Q: The target is 7-carboxy-7-deazaguanine synthase from Eubacteriales, possibly a single domain of it.

Target sequence: MKVILVSKEYPVHEIFDSIQGEGYWTGAAASFVRLQQCNLRCAWCDSKGTWEGKPEKMTADEILAAVHSERVILTGGEPLLHDLTALLESLKAAGKKVHIETNGTQPWKESYPQEAWITVSPKKESGYLVQPSIKSKANEYKFVVDEDFSADILAQLEFNSCPNIFLSPENVRSEMIKKALSIVAQYPFCRLTLQLHKLIGVR

Starting nanobody, numbered sequentially along the chain: QVQLQESGGGLVQPGGSLRLSCAASGDVSSILFMGWYRQSPGKQRELVATITDSGITNHVYSVKGRFTISRENAKNAWYLQMNSLKPEDTGVYYCHALFRGGRSSWGQGTQVTVSS

A model of the two together, with the target as the first chain:
């Protein structure tokens, strides 16, 4: 008789196929894996359902079976609240191109694969704090530009030579687009990004 | 406008403690968060800890468990309690406030030196 060990389970809020609507990979087809739980309560969060509720518990193999695109975006809540080891290993073994979207408040685990694409979105709800271990891995930064966003954060934040710094107007509001454009003019190392998925009406 | 003044820096031996204070003058009701930054010699200024107007705190991992950010509303003051100090904590510490509407303010800094 073989003893069957229970695999690690992840609290999954949703899995869906769409496009990446923001940042460097805008327009790329991806499967999104949205994990439950966040350590922040941002007023403009598009994923407030990840804060509370009853997620589906899924193993890494079950998650892999549910994704359909070559590119897999781990997002959430805050995905780095979880130990992603089993999930990242399963996705890598299947040849998936993994992205992680994080608010930057949680440390990076050095055993995680070096090839993952890391998008860091520092939030005003954490004072834009980014852990040094995340800064060393970041492939892009994305800042939501709302009424309270300060360009001073850009002047003081160390990006560790990351070349991809994006400003995303909150909810694509016209006044926030105007503000973001004025900041790009002042700090030309930044680029505007829009939420393409909202503009074209997809998830 | 709001002005910020740091105090409490100084010279301390490894393993020692300091309490930094940031006093605000003016109308602080619109502060969204306050942060402590530090700048070590030859390095860029780095954020160390933050506290929001709702009291949520975050610390960089290297100081978690040793440093505690807090506030005292009655005095319009914010604090950084620094315990178990190490030589790598040496630097100029600045308080920074972000206000609703995107304005910000910086203090002038206070020197912390951890050396035997």
């Amino acid at each position: 008789m073989k003893v069957i060990l229970v695999s690690k389970e992840y609290p999954v809020h949703e899995i869906f196929d769409s496009i990446q609507g923001e940042g460097y990979w805008t327009g790329a087809a991806a499967s999104f894996v949205r994990l439950q739980q966040c350590n922040l309560r941002c007023a403009w969060c598009d994923s407030k359902g990840t804060w509370e509720g009853k997620p589906e518990k899924m193993t890494a193999d079950e998650i892999l079976a549910a994704v359909h695109s070559e590119r897999v975006i781990l997002t959430g809540g805050e995905p780095l609240l979880h130990d992603l080891t089993a999930l990242l290993e399963s996705l890598k073994a299947a040849g998936k191109k993994v992205h992680i979207e994080t608010n930057g408040t949680q440390p990076w685990k050095e055993s995680y694969p070096q090839e993952a694409w890391i998008t860091v979105s520092p939030k005003k709800e954490s004072g834009y704090l980014v852990q040094p271990s995340i800064k060393s891995k970041a492939n892009e930064y994305k800042f939501v530009v709302d009424e309270d966003f300060s360009a001073d954060i850009l002047a003081q934040l160390e990006f560790n030579s990351c070349p991809n710094i994006f400003l995303s107007p909150e909810n694509v509001r016209s006044e926030m687009i105007k503000k973001a454009l004025s900041i790009v003019a002042q700090y030309p190392f930044c680029r505007l990004t829009l939420q393409l998925h909202k503009l074209i009406g997809v998830r | 406008q709001v002005q910020l003044q740091e105090s409490g820096g100084g010279l301390v031996q490894p393993g020692g403690s300091l309490r930094l204070s940031c006093a605000a003058s003016g109308d602080v009701s619109s502060i969204l968060f306050m942060g402590w930054y530090r700048q070590s010699p030859g390095k860029q200024r780095e954020l160390v800890a933050t506290i929001t107007d709702s009291g949520i705190t975050n610390h960089v991992y290297s100081v978690k468990g040793r440093f505690t950010i807090s506030r005292e509303n009655a005095k319009n003051a914010w604090y950084l309690q620094m315990n178990s100090l190490k030589p790598e904590d040496t630097g100029v510490y600045y308080c920074h406030a972000l206000f609703r509407g995107g304005r910000s303010s910086w203090g002038q800094g206070t020197q912390v030196t951890v050396s035997s």

A: All structures and binding changes discussed here are computed predictions, unconfirmed by measurement.

Q: Suppose the binder carries Leu98→Asn in CDR3. Does it become a poorer binder?

A: No, it is predicted to be a better one, and this variant becomes the template. Leu98 rests against target Ser150, whereas Asn98 only grazes Ser150 and Ile153. A polar amide may suit these partly polar surroundings, though such light contacts do not explain the gain.

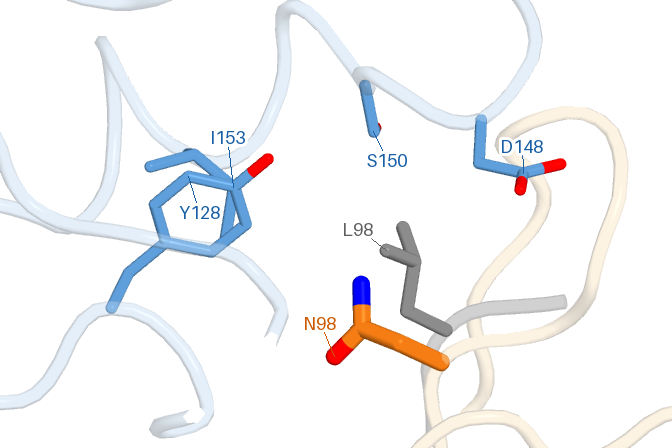
Leu98→Asn, with the old side chain gray, the new one orange, and target Tyr128, Asp148, Ser150 and Ile153 blue. In every panel, a dashed line is a polar contact in that particular model; some don't hold up in repeat predictions, and the text doesn't count them.

Q: Does the CDR3 variant Gly101→His bind more tightly than the template?

A: No, far less tightly, by prediction. Gly101 makes a backbone hydrogen bond to target Asp148, but with histidine no reliable binding arrangement emerges. The loop may need glycine's small size or flexibility.

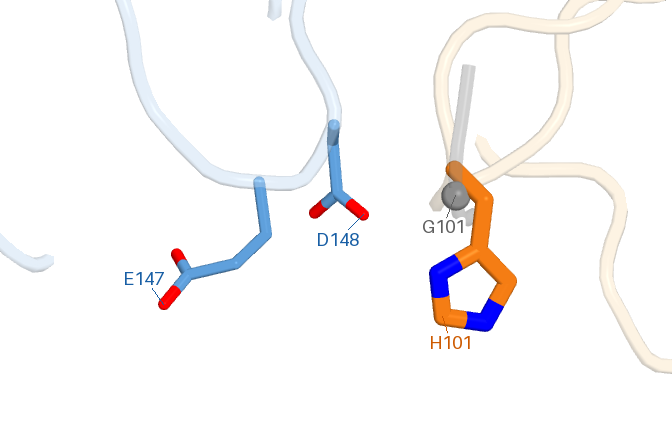
Gly101→His laid onto the template's pose, beside target Glu147 and Asp148.

Q: Does Thr52→Lys, in CDR2, make the binder weaker?

A: Yes, it is expected to be much weaker. Thr52 lies against target Glu125. Lysine might seem a natural partner for that acid, yet the variant cannot be placed on the target with confidence.

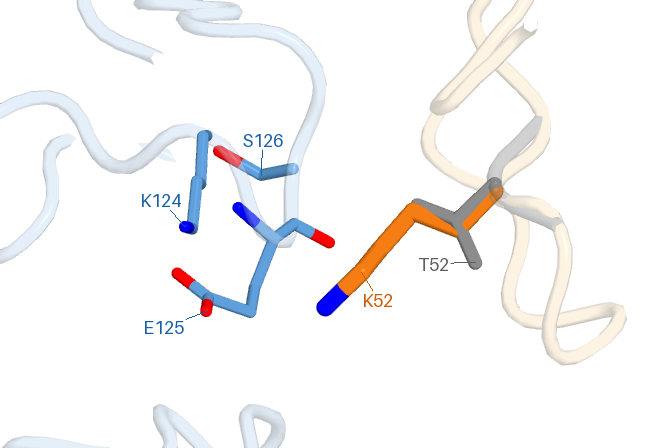
Thr52→Lys laid onto the template's pose, near target Lys124, Glu125 and Ser126.

Q: Is binding worse or better with Gly101→Pro?

A: Far worse in the prediction, with no dependable complex. Proline restricts the backbone and lacks an amide hydrogen, either of which could disrupt the bond to target Asp148.

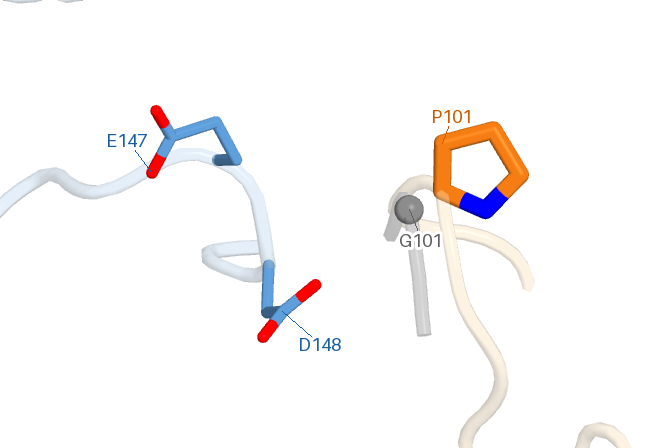
Gly101→Pro overlaid on the template's pose, with target Glu147 and Asp148.

Q: Suppose the neighbouring substitution Gly102→Pro is present. Is the binder poorer?

A: Yes, it is computed to be much poorer. Gly102 forms a backbone hydrogen bond with target Ser150, while the variant's placement is uncertain. Proline's ring may prevent the loop shape this bond needs.

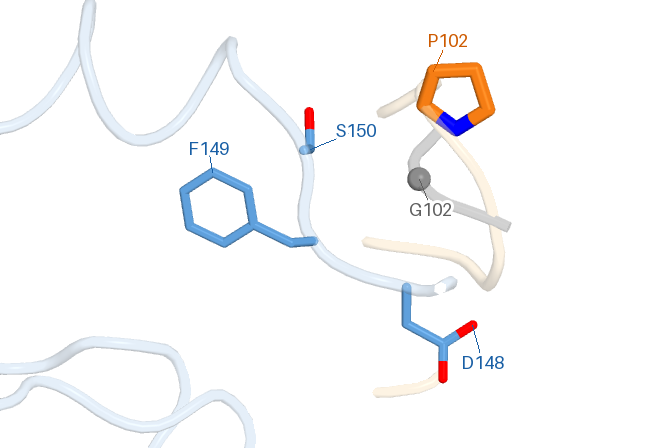
Gly102→Pro overlaid on the template's pose, with target Asp148, Phe149 and Ser150.

Q: Does the CDR2 variant Thr50→Ser bind more tightly than the template?

A: No, predicted binding is far looser, with no trustworthy pose. Thr50 hydrogen-bonds to the backbone of target Ser126 and nestles against Gly127 and Leu129. Serine keeps the hydroxyl, so the missing methyl may help to fill the space or orient that bond.

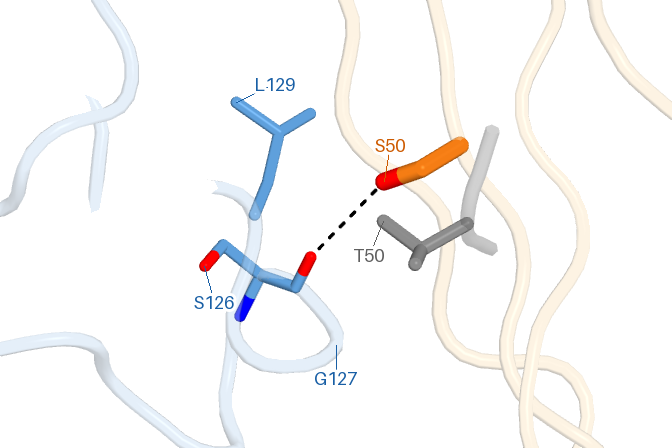
Thr50→Ser with target Ser126, Gly127 and Leu129.

Q: Does Gly101→Glu weaken the binder?

A: Yes, greatly, according to the prediction. The glycine's bond to target Asp148 gives way to an ill-defined complex. Repulsion from Asp148 could contribute, but histidine and proline also fare badly, which points to the loss of glycine itself.

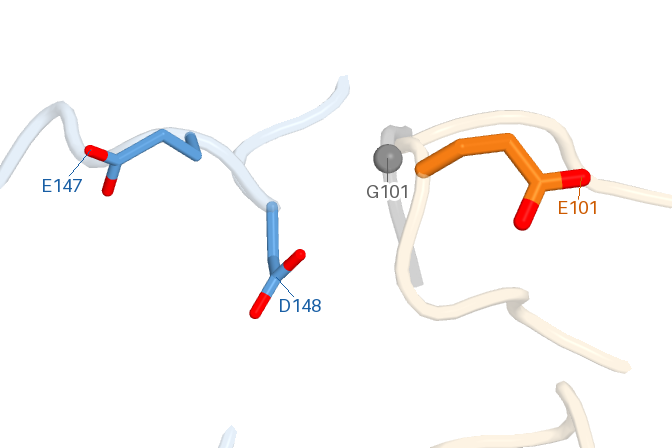
Gly101→Glu set onto the template's pose, near target Glu147 and Asp148.

Q: Is binding worse or better with Leu32→Met in CDR1?

A: Worse, as modelled. Both side chains lean on target Asp148, so the contacts do not account for the difference. The more flexible methionine may fit less snugly.

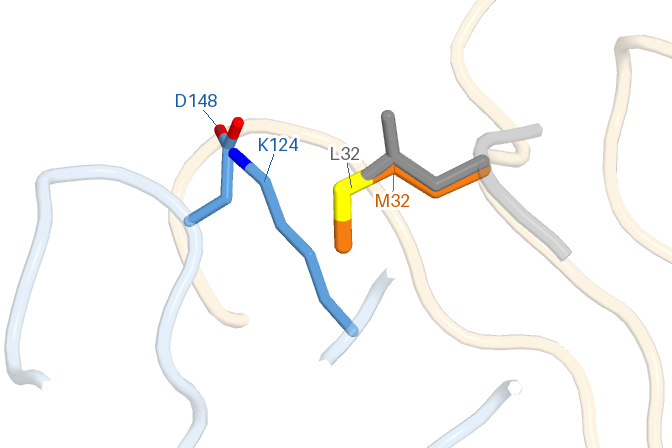
Leu32→Met with target Lys124 and Asp148.

Q: With Thr50→Met in place, is the binder poorer?

A: Yes, much poorer by prediction, and no clear binding mode appears. Methionine cannot replace threonine's hydrogen bond to the backbone of target Ser126, and it may be too long for the space by Gly127 and Leu129.

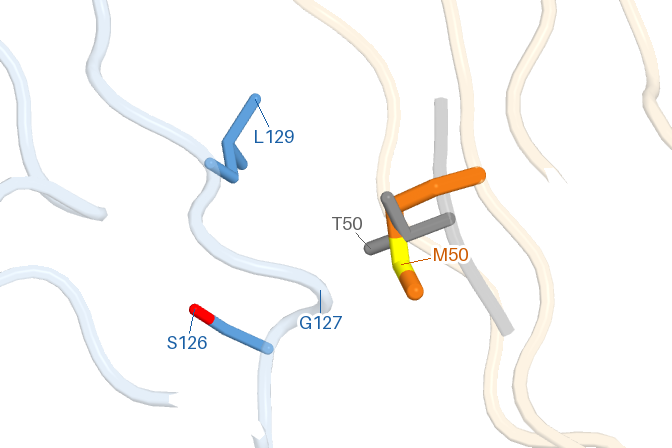
Thr50→Met with target Ser126, Gly127 and Leu129.

Q: Does the CDR3 variant Phe99→Leu bind more tightly than the template?

A: No, it is expected to bind less tightly. Phe99 has no consistent contact with the target, and Leu99 merely brushes target Asp148. The contacts leave the loss unexplained, though the ring might support the loop's shape.

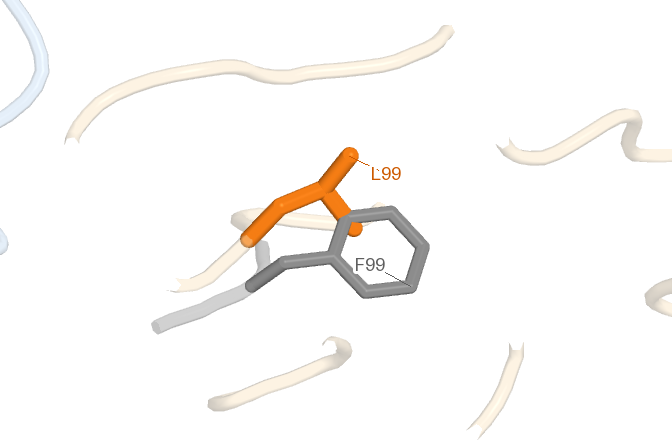
Phe99→Leu, with no target residue close enough to be drawn.

Q: Does Thr52→Glu make the binder weaker?

A: Yes, far weaker in the prediction. Threonine sits against target Glu125, while this variant has no convincing pose. Since both lysine and glutamate do badly, the problem may be length, or charge of either sign.

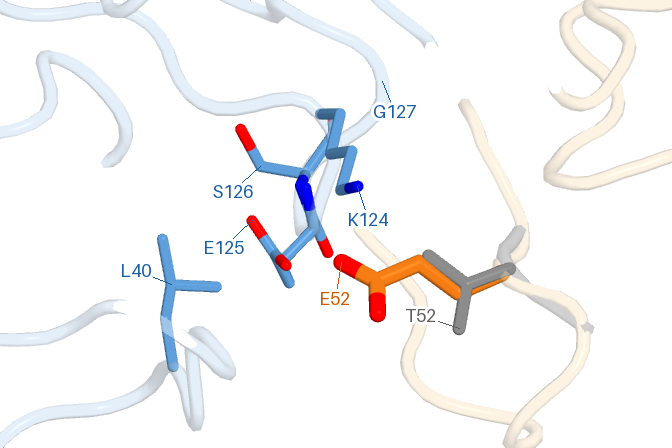
Thr52→Glu laid onto the template's pose, near target Leu40, Lys124, Glu125 and Ser126.

Q: Is binding worse or better with Gly101→Ile?

A: Predicted binding is much worse, and the complex is uncertain. Isoleucine branches close to the backbone, so it may resist the conformation that lets glycine bond to target Asp148.

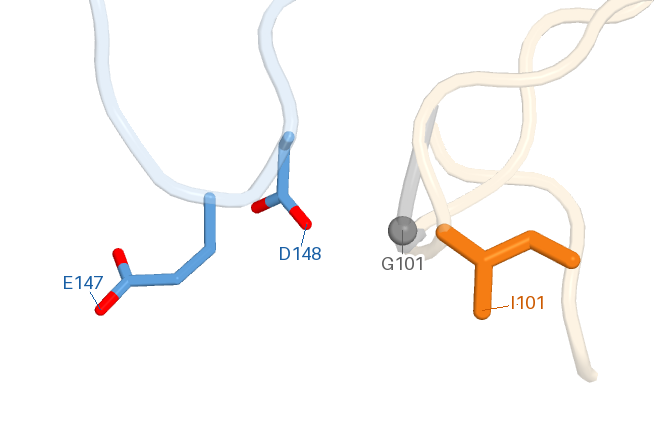
Gly101→Ile overlaid on the template's pose, beside target Glu147 and Asp148.

Q: Suppose the binder has Gly102→Tyr. Does it become poorer?

A: Yes, it is modelled as far poorer, with no reliable placement. As with proline, the backbone bond to target Ser150 may depend on a close approach or a turn that glycine allows.

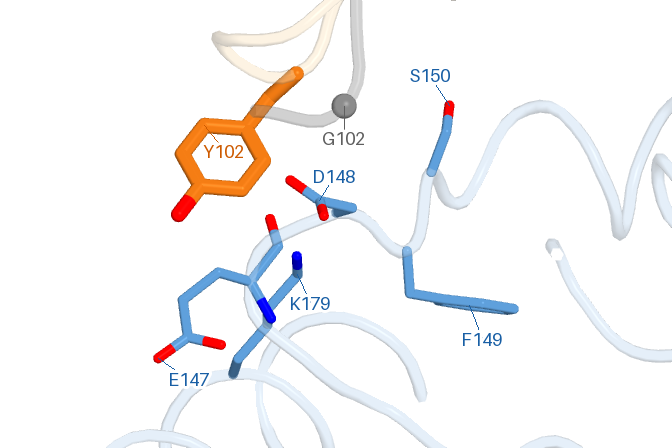
Gly102→Tyr set onto the template's pose, near target Asp148, Phe149, Ser150 and Lys179.

Q: Does the Gly101→Leu variant bind more tightly than the template?

A: No, much less tightly, as computed. The arrangement bonding glycine to target Asp148 has no credible counterpart here. Side chains of very different chemistry share this result, suggesting a constraint of space or backbone geometry.

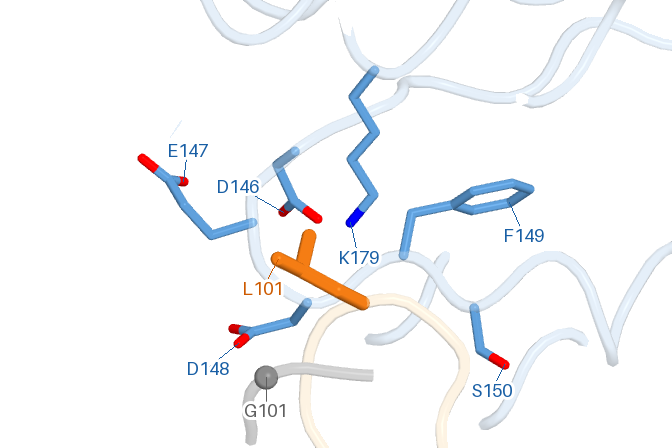
Gly101→Leu laid onto the template's pose, near target Asp146 through Ser150 and Lys179.

Q: Does Leu32→Phe weaken the binder?

A: Yes, a large loss is predicted. Phenylalanine keeps leucine's contact with target Asp148 and also reaches Lys124, while binder Arg100 comes to rest against Asp148. The added contacts do not explain the loss, but together with methionine the result suggests that leucine's shape matters.

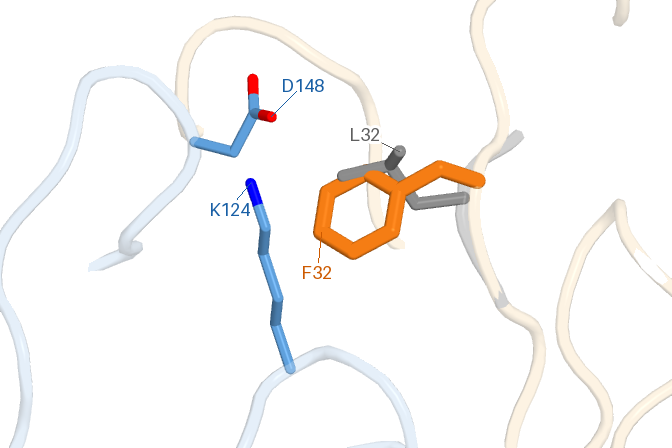
Leu32→Phe with target Lys124 and Asp148.

Q: Is binding worse or better with Ile56→Ser in CDR2?

A: Far worse, by prediction. Ile56 only skims target Leu40 and Glu125, yet with serine the binder has no well-defined position. Those faint contacts hardly explain so large an effect; isoleucine may help to organize CDR2.

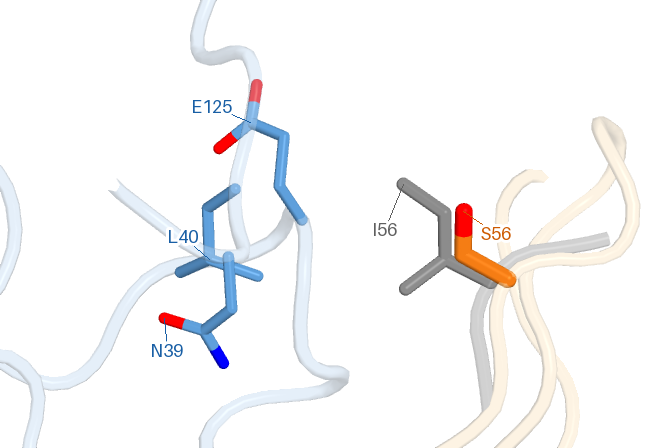
Ile56→Ser overlaid on the template's pose, with target Asn39, Leu40 and Glu125.

Q: Suppose Thr50→Asn is present. Is the binder poorer?

A: No, it is predicted to be better, and this variant becomes the template. Thr50 hydrogen-bonds to the backbone of target Ser126, whereas Asn50 bonds to the backbones of both Ser126 and Gly127, giving up threonine's packing against Gly127 and Leu129. Binder Asn58 also gains packing against target Ser126 and a hydrogen bond to its backbone, and binder Gln44 meets target Glu158.

In exchange, binder Phe33, Thr52 and Val60 lose their respective contacts with target Lys124, Glu125 and Leu129. An amide can both donate and accept hydrogen bonds, and it may span this stretch of backbone in a way that short serine and nonpolar methionine cannot.

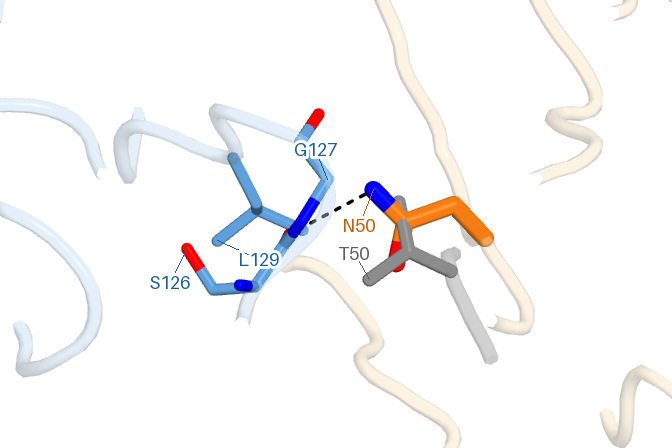
Thr50→Asn with target Ser126, Gly127 and Leu129.

Q: Which design is best overall?

A: The one carrying Leu98→Asn and Thr50→Asn. It is predicted to bind far better than the starting nanobody, with moderate confidence in the modelled interface.

Final sequence: QVQLQESGGGLVQPGGSLRLSCAASGDVSSILFMGWYRQSPGKQRELVANITDSGITNHVYSVKGRFTISRENAKNAWYLQMNSLKPEDTGVYYCHANFRGGRSSWGQGTQVTVSS

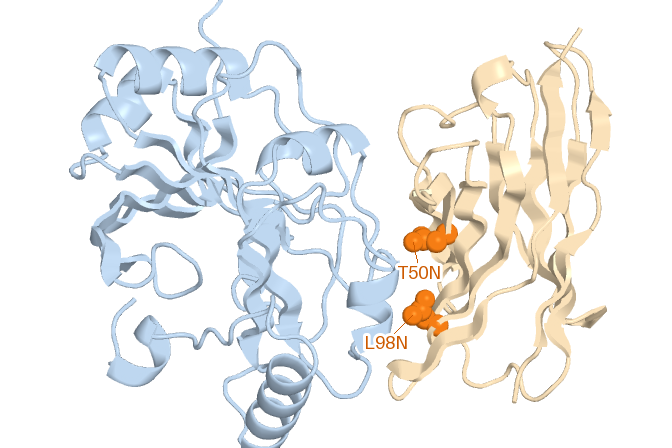
The whole final complex, with the target pale blue, the binder pale orange, and the substituted side chains Asn50 and Asn98 as orange spheres.

Q: What does this target want from a binder?

A: The predictions favor polar partners for the target's loop backbone, with binder Asn50 bonding to Ser126 and Gly127, and binder Asn58 to Ser126. On the helical surface, target Gln156 forms hydrogen bonds with binder Tyr37, His96 and Asn98 in the final model, and target Asp152 with binder Ser104.

Hydrophobic and aromatic binder residues supply the packing: Phe33 against target Gly127 and Tyr128, Leu47 against Leu129, Val60 against Pro132, and Tyr61 against Pro107. Binder His59 and Tyr61 add backbone bonds to target Gln131. No variant tests these positions, so their preferences are less certain.

The predictions also favor keeping binder Gly101 and Gly102 for their backbone bonds to target Asp148 and Ser150, along with binder Leu32, Thr52, Ile56 and Phe99. They argue against replacing either glycine, placing a long charged side chain at 52, using serine or methionine at 50, swapping Leu32 for methionine or phenylalanine, or trimming Ile56 or Phe99 just because they make little contact with the target.